Side-chain swaps in an antibody Fv against a Rieske domain

The surface covered by this antibody Fv lay across strands, loops and a bit of helix on a Rieske domain-containing protein, with acidic side chains next to a nonpolar patch of proline and leucine. All structures and outcomes here were computed, not measured.

Target sequence: MAESGFEKVAETSELSPGEMKSVQLSQEELCLANVDGNFYAIENSCSHMGGPLASGELDGEQVECPLHGAIFNVVTGEVQNPPARDGVQAREVRISGNDILVGPPKP

Starting Fv: VH: QVQLVESGGGVVQPGGSLRLSCAASGFMFSMYYMHWVRQVPGKGLEWVAIIENDGDNKYYADSVQGRFTISRDNSKKTLFLRMNSLRAEDTAVYYCAKQRHSDRSFRYWGQGTLVTVSS VL: DIQMTQSPSTLSASVGDRVTITCRASQGVDDWLAWYQQKPGKAPKLLIYKATSLKSGVPSRFSGSGSGTEFTLTITSLQPEDFATYYCQQVYGLATFGQGTKVEIK

Computed backbone of the complex, before any changes:
Amino acid sequence: MAESGFEKVAETSELSPGEMKSVQLSQEELCLANVDGNFYAIENSCSHMGGPLASGELDGEQVECPLHGAIFNVVTGEVQNPPARDGVQAREVRISGNDILVGPPKP
Amino acid sequence: QVQLVESGGGVVQPGGSLRLSCAASGFMFSMYYMHWVRQVPGKGLEWVAIIENDGDNKYYADSVQGRFTISRDNSKKTLFLRMNSLRAEDTAVYYCAKQRHSDRSFRYWGQGTLVTVSS
Amino acid sequence: DIQMTQSPSTLSASVGDRVTITCRASQGVDDWLAWYQQKPGKAPKLLIYKATSLKSGVPSRFSGSGSGTEFTLTITSLQPEDFATYYCQQVYGLATFGQGTKVEIK
Repeated sequence: MAESGFEKVAETSELSPGEMKSVQLSQEELCLANVDGNFYAIENSCSHMGGPLASGELDGEQVECPLHGAIFNVVTGEVQNPPARDGVQAREVRISGNDILVGPPKP
Repeated sequence: QVQLVESGGGVVQPGGSLRLSCAASGFMFSMYYMHWVRQVPGKGLEWVAIIENDGDNKYYADSVQGRFTISRDNSKKTLFLRMNSLRAEDTAVYYCAKQRHSDRSFRYWGQGTLVTVSS
Repeated sequence: DIQMTQSPSTLSASVGDRVTITCRASQGVDDWLAWYQQKPGKAPKLLIYKATSLKSGVPSRFSGSGSGTEFTLTITSLQPEDFATYYCQQVYGLATFGQGTKVEIK
């Protein structure tokens, strides 16, 4: 049985290690990241001024917003560097075959 | 994927002029500070110039001040270096580089373009 | 201008050796210091930023230390792929590089 609240957003072949892309989940835009073969998803809108996180820089688990350099952990959504002061929402991610599925907000 | 590709290098006589280009892709070019760095073959790295994201603020190494002009076209995602009054010591491979916001490191570099100034 | 002085200029070492490269700034630069590796015919590659932080994907045998005016790059147990030229760079003010340290196989 498919798990409730999970939707396919991409295939694993679309995103190499160290890459990010913007994906849509219903009415939300997410930043999808491949960190050493593991996939993570957070809100794409930086909590500082709404910059598109998927268009920033990924260094390990750190995503840097392209506007003013706020840093978030892509695994947890937690803020790691100013000017942002709040985190962004992280979501559950599962791999099914070659499919990248994104689910509910992480607790 | 961030990509930087320099072009416009070549052979020029002393006192001549040359314009280098750096085509950028895979990132929000208009948000980032960009640099030129040069390297004489077999020698070390020398920083040349910086241009801030909007193009209004520019700074140069003393060795090129008054002779070189850095510029950018954000709509075409292109960085430029206009080199005037070229000298033999300007012979080098010229790199463009992208600066990271938070730590100012140069994380992405082009492949370089060779400028040779000789009679 | 902030001048960066690296030592040594050239260093001969064997696989497995511990290598130490030093970099001195002409004035304080806090931790605004980066280290780069460069192989012939290639652009420089970032190893260390903010004096001590390892860029993702760089092997843990590389480490940076120091602050202010004196900085050190250390390679523990040198590997064949580590034979290259290394540069320090301050970014406290307008960027400047050290003159480079070539690490050669002996």

Numbering runs sequentially along each chain. Binder residues are marked heavy-chain or light-chain, and each design was built on the best design so far.

The first design combined heavy-chain p.Arg100Asn and p.Ser102Pro with light-chain p.Ser56Trp. The arginine had formed salt bridges with target Glu57, Asp59 and Glu64. The heavy-chain serine had hydrogen-bonded to target Glu64, and the light-chain serine to Asp59 and Gly60. With these swaps introduced, binding was predicted to weaken greatly, and no reliable complex emerged. Losing a positive charge and hydrogen-bond donors beside acids was a plausible cause, though no swap was isolated.

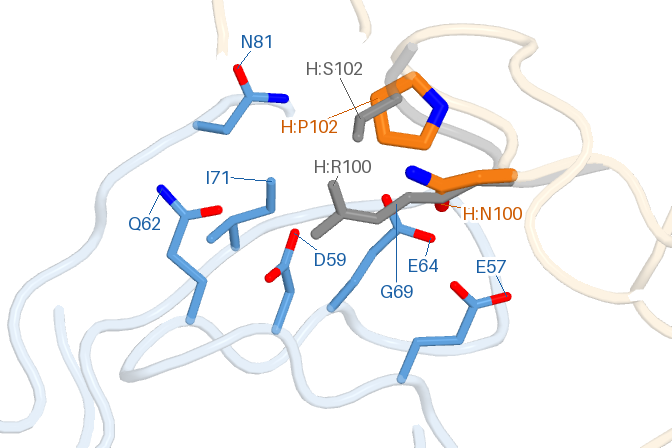
Heavy-chain p.Arg100Asn and p.Ser102Pro overlaid on the earlier pose near target Glu57, Asp59 and Glu64, with old side chains gray, new ones orange and target residues blue. Dashes in these pictures mark polar contacts in a single prediction; only those that persist from model to model count as bonds in the text.

Heavy-chain p.Lys98Leu replaced a lysine that paired with target Glu57. Against the best design so far, it likely lost heavily on binding. The model could not place the Fv with confidence. Leucine cannot balance a carboxylate, so this salt bridge appeared to be an anchor.

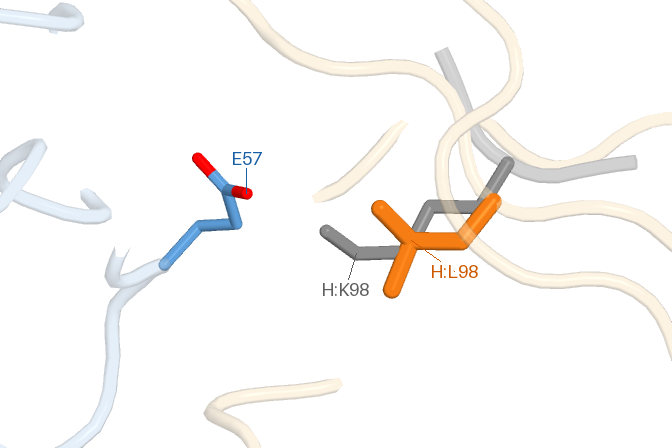
Heavy-chain p.Lys98Leu beside target Glu57.

Heavy-chain p.His101Gln came with light-chain p.Ser56Gln. The histidine had hydrogen-bonded to target Glu64 and Pro66 and rested against Pro66, His68 and Gly69; the serine had met Asp59 and Gly60. Incorporating both sharply reduced predicted affinity, leaving no trustworthy pose. Flexible glutamine may have replaced the flat ring poorly, but either swap could have been responsible.

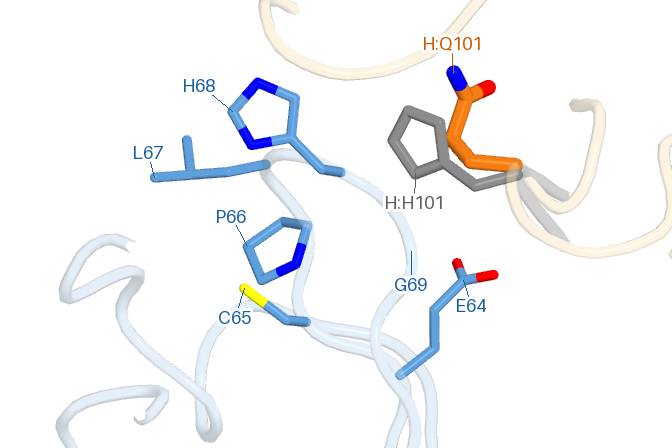
Heavy-chain p.His101Gln near target Glu64, Pro66, His68 and Gly69.

Heavy-chain p.Met31Leu changed a residue touching target Leu67, and light-chain p.Ser56His changed the serine beside Asp59 and Gly60. For this variant, predicted binding improved, and both swaps were carried forward. The leucine reached target Pro66 as well as Leu67. The histidine kept the backbone hydrogen bond to target Asp59, lay against Asp59 and Gly60, and added a hydrogen bond to Asp36. Either gain could have helped.

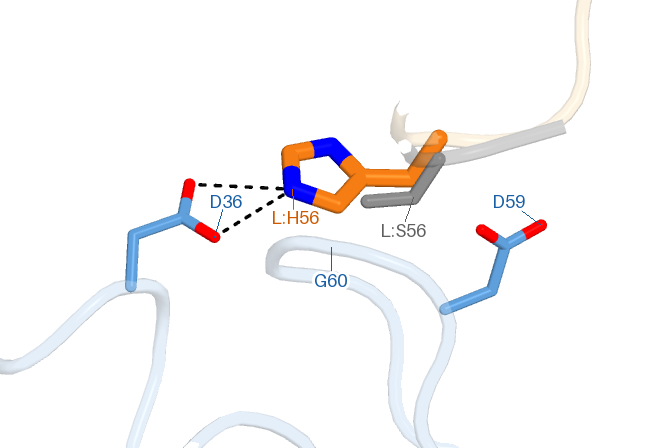
Light-chain p.Ser56His near target Asp36, Asp59 and Gly60.

Next came heavy-chain p.Leu31Ile, p.Tyr32Arg and p.Arg100Ser. The leucine had covered target Pro66 and Leu67, the tyrosine Pro66, and the arginine the acidic cluster. Due to these swaps, the modelled interaction was badly undermined, and its geometry became uncertain. Both nonpolar packing and charge pairing were probably disturbed.

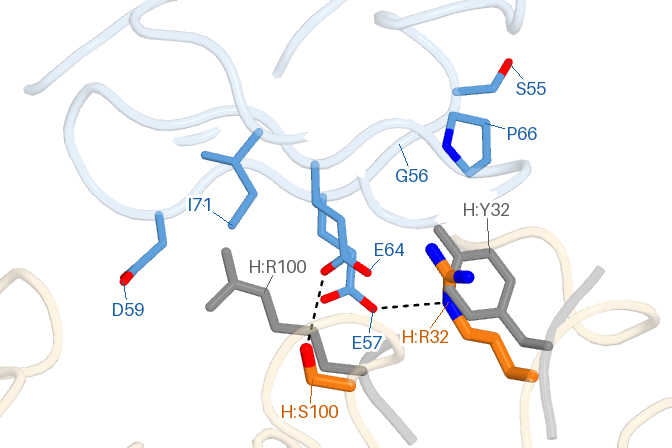
Heavy-chain p.Arg100Ser and p.Tyr32Arg near target Glu57, Asp59, Glu64 and Pro66.

Heavy-chain p.Met28Leu altered a methionine then lying against target Pro52 and Ser55. With this swap made, binding was expected to improve, and it was kept. The leucine held on to target Ser55 and traded Pro52 for Pro66. Its branched, less flexible side chain probably fitted this patch more snugly.

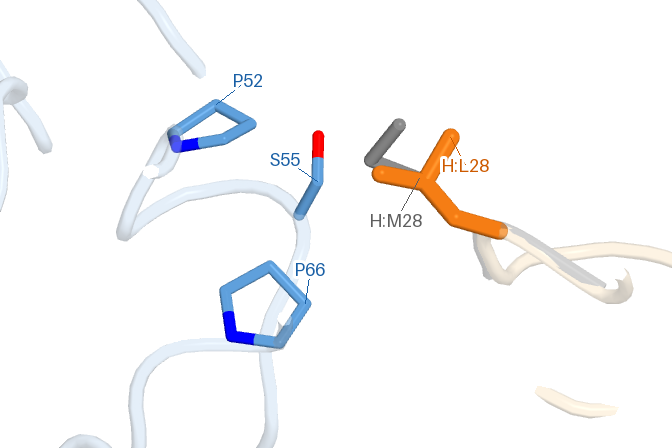
Heavy-chain p.Met28Leu near target Pro52, Ser55 and Pro66.

Heavy-chain p.Asn57Thr changed a CDR-H2 residue with no lasting target contact. With it introduced, predicted binding stayed about the same, and it was not adopted. Threonine also stayed clear of the target, which likely explained the tie.

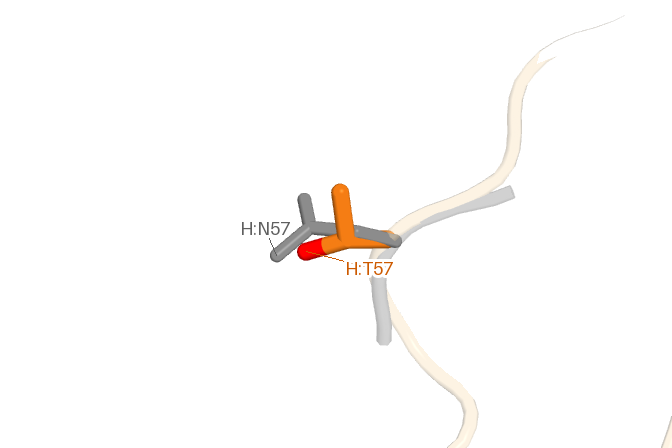
Heavy-chain p.Asn57Thr, with no target residue close enough to draw.

Heavy-chain p.Arg107Leu and light-chain p.His56Leu replaced an arginine paired with target Asp59 and the histidine spanning Asp36, Asp59 and Gly60. Against the best design so far, the pair likely lost by a wide margin. No dependable pose was found, perhaps because nonpolar side chains left the aspartates without polar partners.

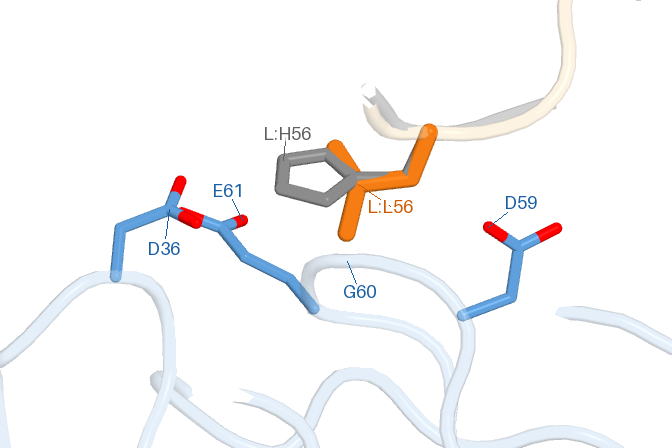
Light-chain p.His56Leu overlaid on the earlier pose near target Asp36, Asp59 and Gly60.

Light-chain p.His56Ser returned that same histidine to serine. Incorporating it reduced predicted affinity. Serine recovered its original contacts with target Asp59 and Gly60 but missed Asp36. This single swap showed that the histidine contributed in its own right, probably through its longer reach.

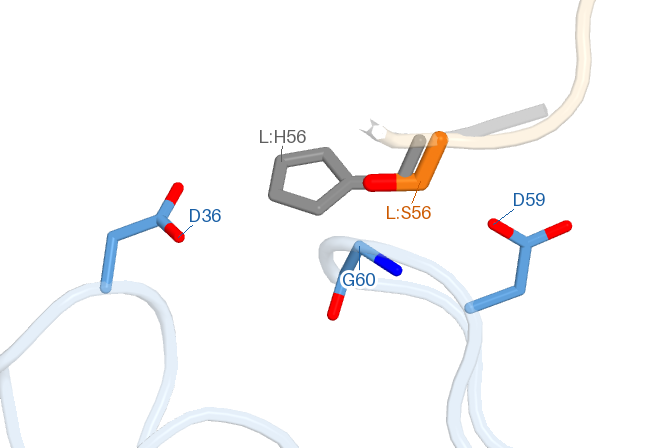
Light-chain p.His56Ser near target Asp36, Asp59 and Gly60.

Heavy-chain p.Leu28Met, p.Tyr32His and p.Ser102Asp altered the leucine on target Ser55 and Pro66, the tyrosine on Pro66, and the serine bonded to Glu64. For this variant, predicted binding deteriorated severely, without a credible pose. Aspartate would be expected to repel target Glu64, although the other swaps may have shared the blame.

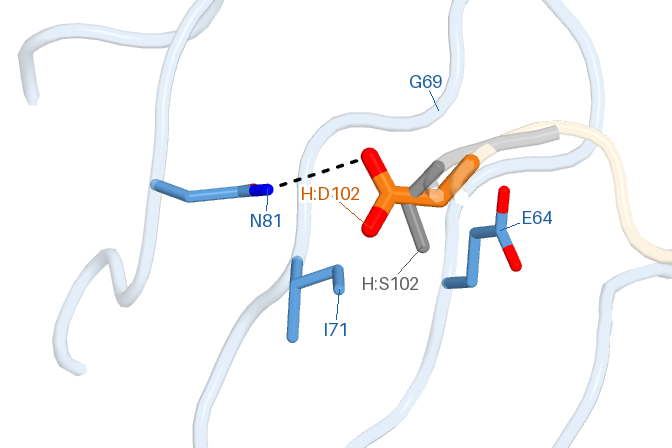
Heavy-chain p.Ser102Asp near target Glu64, Gly69, Ile71 and Asn81.

Heavy-chain p.Leu31Arg, p.Tyr32Phe and p.Arg107His changed two residues covering target Pro66 and the arginine paired with Asp59. Due to this combination, the computed interaction was strongly undermined, and the Fv's placement was unclear. Arginine may have suited the nonpolar patch poorly, while histidine, usually neutral, could hardly replace a salt bridge. Phenylalanine's own effect remained unknown.

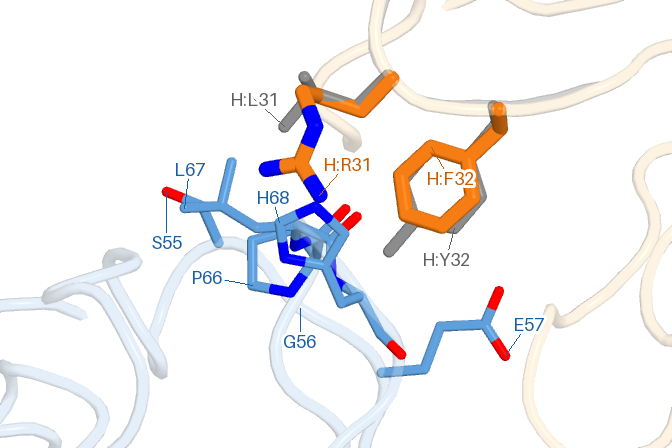
Heavy-chain p.Leu31Arg and p.Tyr32Phe overlaid on the earlier pose near target Pro66 and Leu67.

Heavy-chain p.Tyr33Ala, p.Asn53Asp and p.Arg104Lys all changed residues without persistent target contacts. With these made, binding was expected to improve, and all three were carried forward. The new residues did not engage the target either, and heavy-chain Arg100 lost its salt bridge to target Asp59. The contacts did not explain the gain.

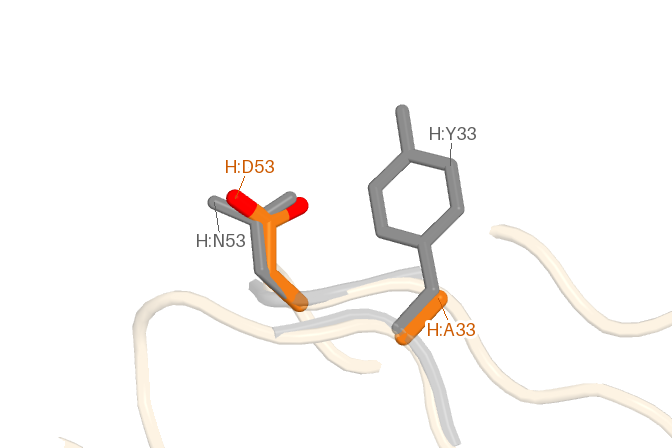
Heavy-chain p.Tyr33Ala and p.Asn53Asp, with no target residue close enough to draw.

Heavy-chain p.Leu31Lys and p.Tyr32Pro replaced the leucine on target Pro66 and Leu67 and the tyrosine on Pro66. With both introduced, binding was predicted to weaken greatly. Lysine kept the leucine's contacts, but the new proline made none, and heavy-chain His101 stopped resting against target Pro66. Heavy-chain Arg100 shifted from target Glu57 toward Asp59 and Gln62. Losing the tyrosine ring may have unsettled its neighbors, though lysine could also have contributed.

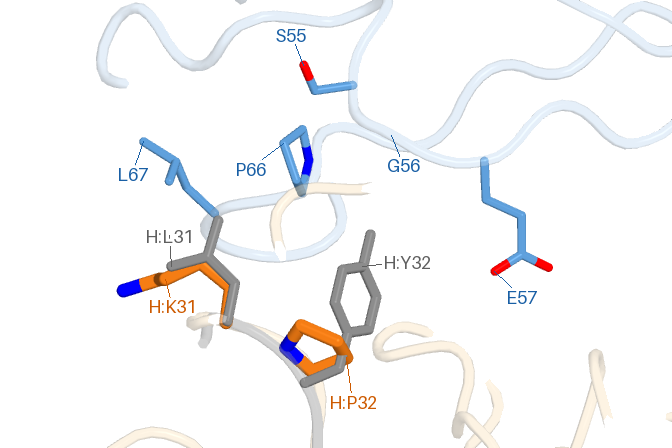
Heavy-chain p.Leu31Lys and p.Tyr32Pro near target Pro66 and Leu67.

Heavy-chain p.Asp56Ile joined light-chain p.Val29Ile and p.Val91Thr, all at positions lacking steady target contact. Against the best design so far, they likely tied on binding and were not kept. The replacements likewise stayed off the target, so presumably little changed there.

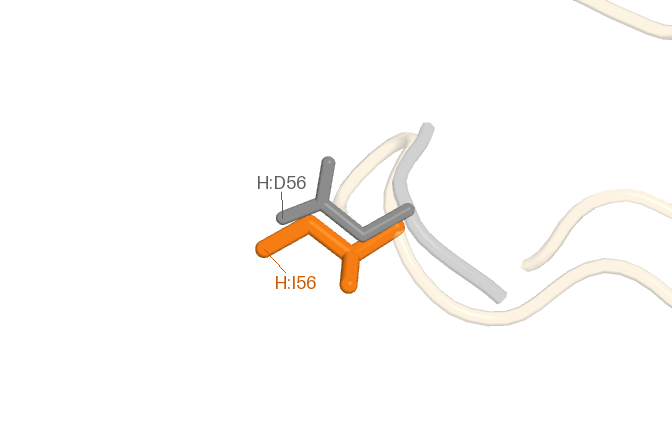
Heavy-chain p.Asp56Ile, with no target residue close enough to draw.

Heavy-chain p.Leu28Val and p.Lys98Arg changed the leucine on target Ser55 and Pro66 and the lysine paired with Glu57. Incorporating them reduced predicted affinity. The new arginine preserved that salt bridge, while heavy-chain Arg100 and Arg107 gained bridges to target Asp59 and Glu57, respectively. Valine, however, only grazed target Ser55 and missed Pro66. Its shorter reach was the likelier cause, though it was not tested alone.

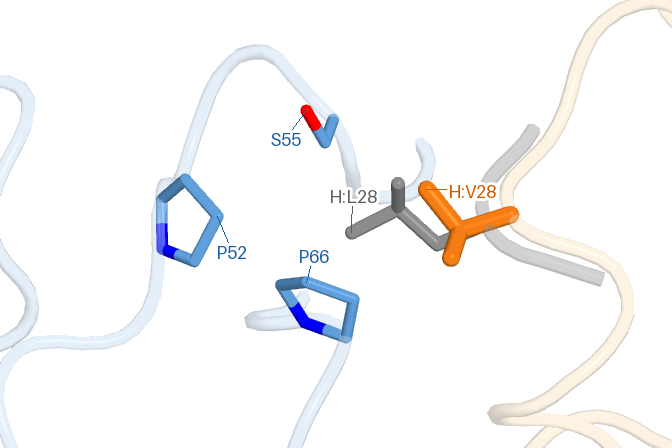
Heavy-chain p.Leu28Val near target Pro52, Ser55 and Pro66.

Heavy-chain p.Tyr32Arg, this time alone, replaced the ring lying against target Pro66. For this variant, predicted binding deteriorated sharply. The arginine touched and hydrogen-bonded to target Pro66 and formed a salt bridge with Glu64. Yet heavy-chain His101 lost its hold on target Pro66, and heavy-chain Arg100 lost its bridge to Glu57. The newcomer apparently disrupted established contacts worth more than those it added.

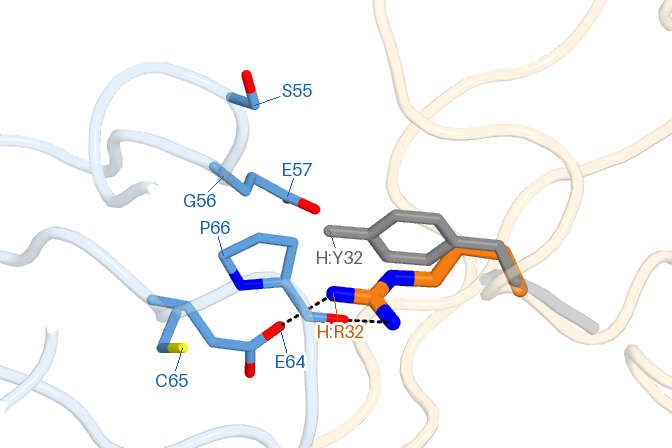
Heavy-chain p.Tyr32Arg near target Glu57, Glu64 and Pro66.

Heavy-chain p.Tyr32Glu and p.Arg100Gly came with light-chain p.Tyr49Phe. The heavy-chain tyrosine had covered target Pro66, the arginine had bridged Glu57 and Glu64, and the light-chain tyrosine had brushed Asp59 and Gln62. Due to these swaps, the predicted interaction was severely undermined, with no convincing pose. Adding a negative charge while removing a positive one probably suited this acidic surface badly.

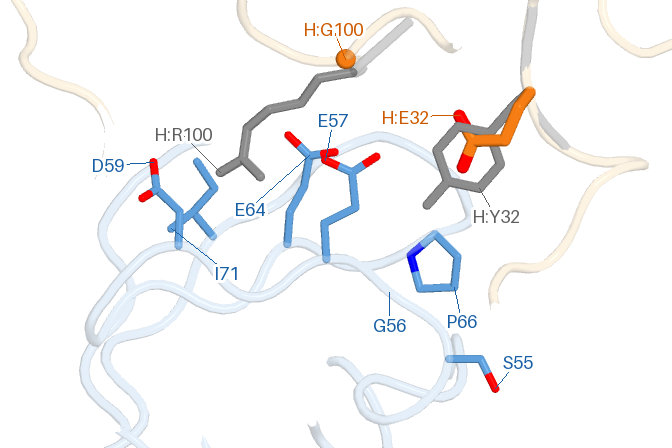
Heavy-chain p.Arg100Gly and p.Tyr32Glu overlaid on the earlier pose near target Glu57, Glu64 and Pro66.

The best design overall carried heavy-chain p.Met28Leu, p.Met31Leu, p.Tyr33Ala, p.Asn53Asp and p.Arg104Lys, plus light-chain p.Ser56His. It was predicted to bind far better than the starting Fv, with moderate confidence in the modelled interface.

Its sequence: VH: QVQLVESGGGVVQPGGSLRLSCAASGFLFSLYAMHWVRQVPGKGLEWVAIIEDDGDNKYYADSVQGRFTISRDNSKKTLFLRMNSLRAEDTAVYYCAKQRHSDKSFRYWGQGTLVTVSS VL: DIQMTQSPSTLSASVGDRVTITCRASQGVDDWLAWYQQKPGKAPKLLIYKATSLKHGVPSRFSGSGSGTEFTLTITSLQPEDFATYYCQQVYGLATFGQGTKVEIK

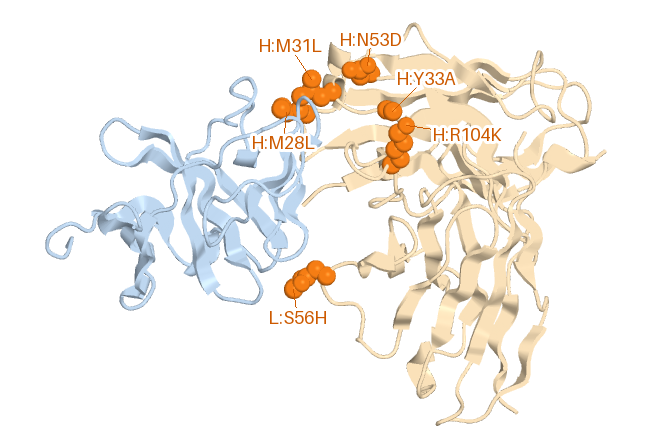
The whole final complex, with the target pale blue, the binder pale orange and side chains differing from the start as orange spheres.

The predictions favored a binder that met the target's acids with positive charges and hydrogen-bond donors. Heavy-chain Lys98 paired with target Glu57, heavy-chain Arg100 with Glu57 and Glu64, and heavy-chain Arg107 with Asp59. Heavy-chain His101 and Ser102 hydrogen-bonded to target Glu64, and light-chain His56 reached Asp36. Around target Pro66 and Leu67, the predictions favored nonpolar packing from heavy-chain Leu28 and Leu31 and the rings of heavy-chain Tyr32 and His101.

They disfavored removing those positive charges, putting acids near the target's own, shortening heavy-chain Leu28, or replacing heavy-chain Tyr32, although many of these lessons came from combined swaps. An extra salt bridge was no guarantee of better predicted binding when it came at the expense of neighboring contacts.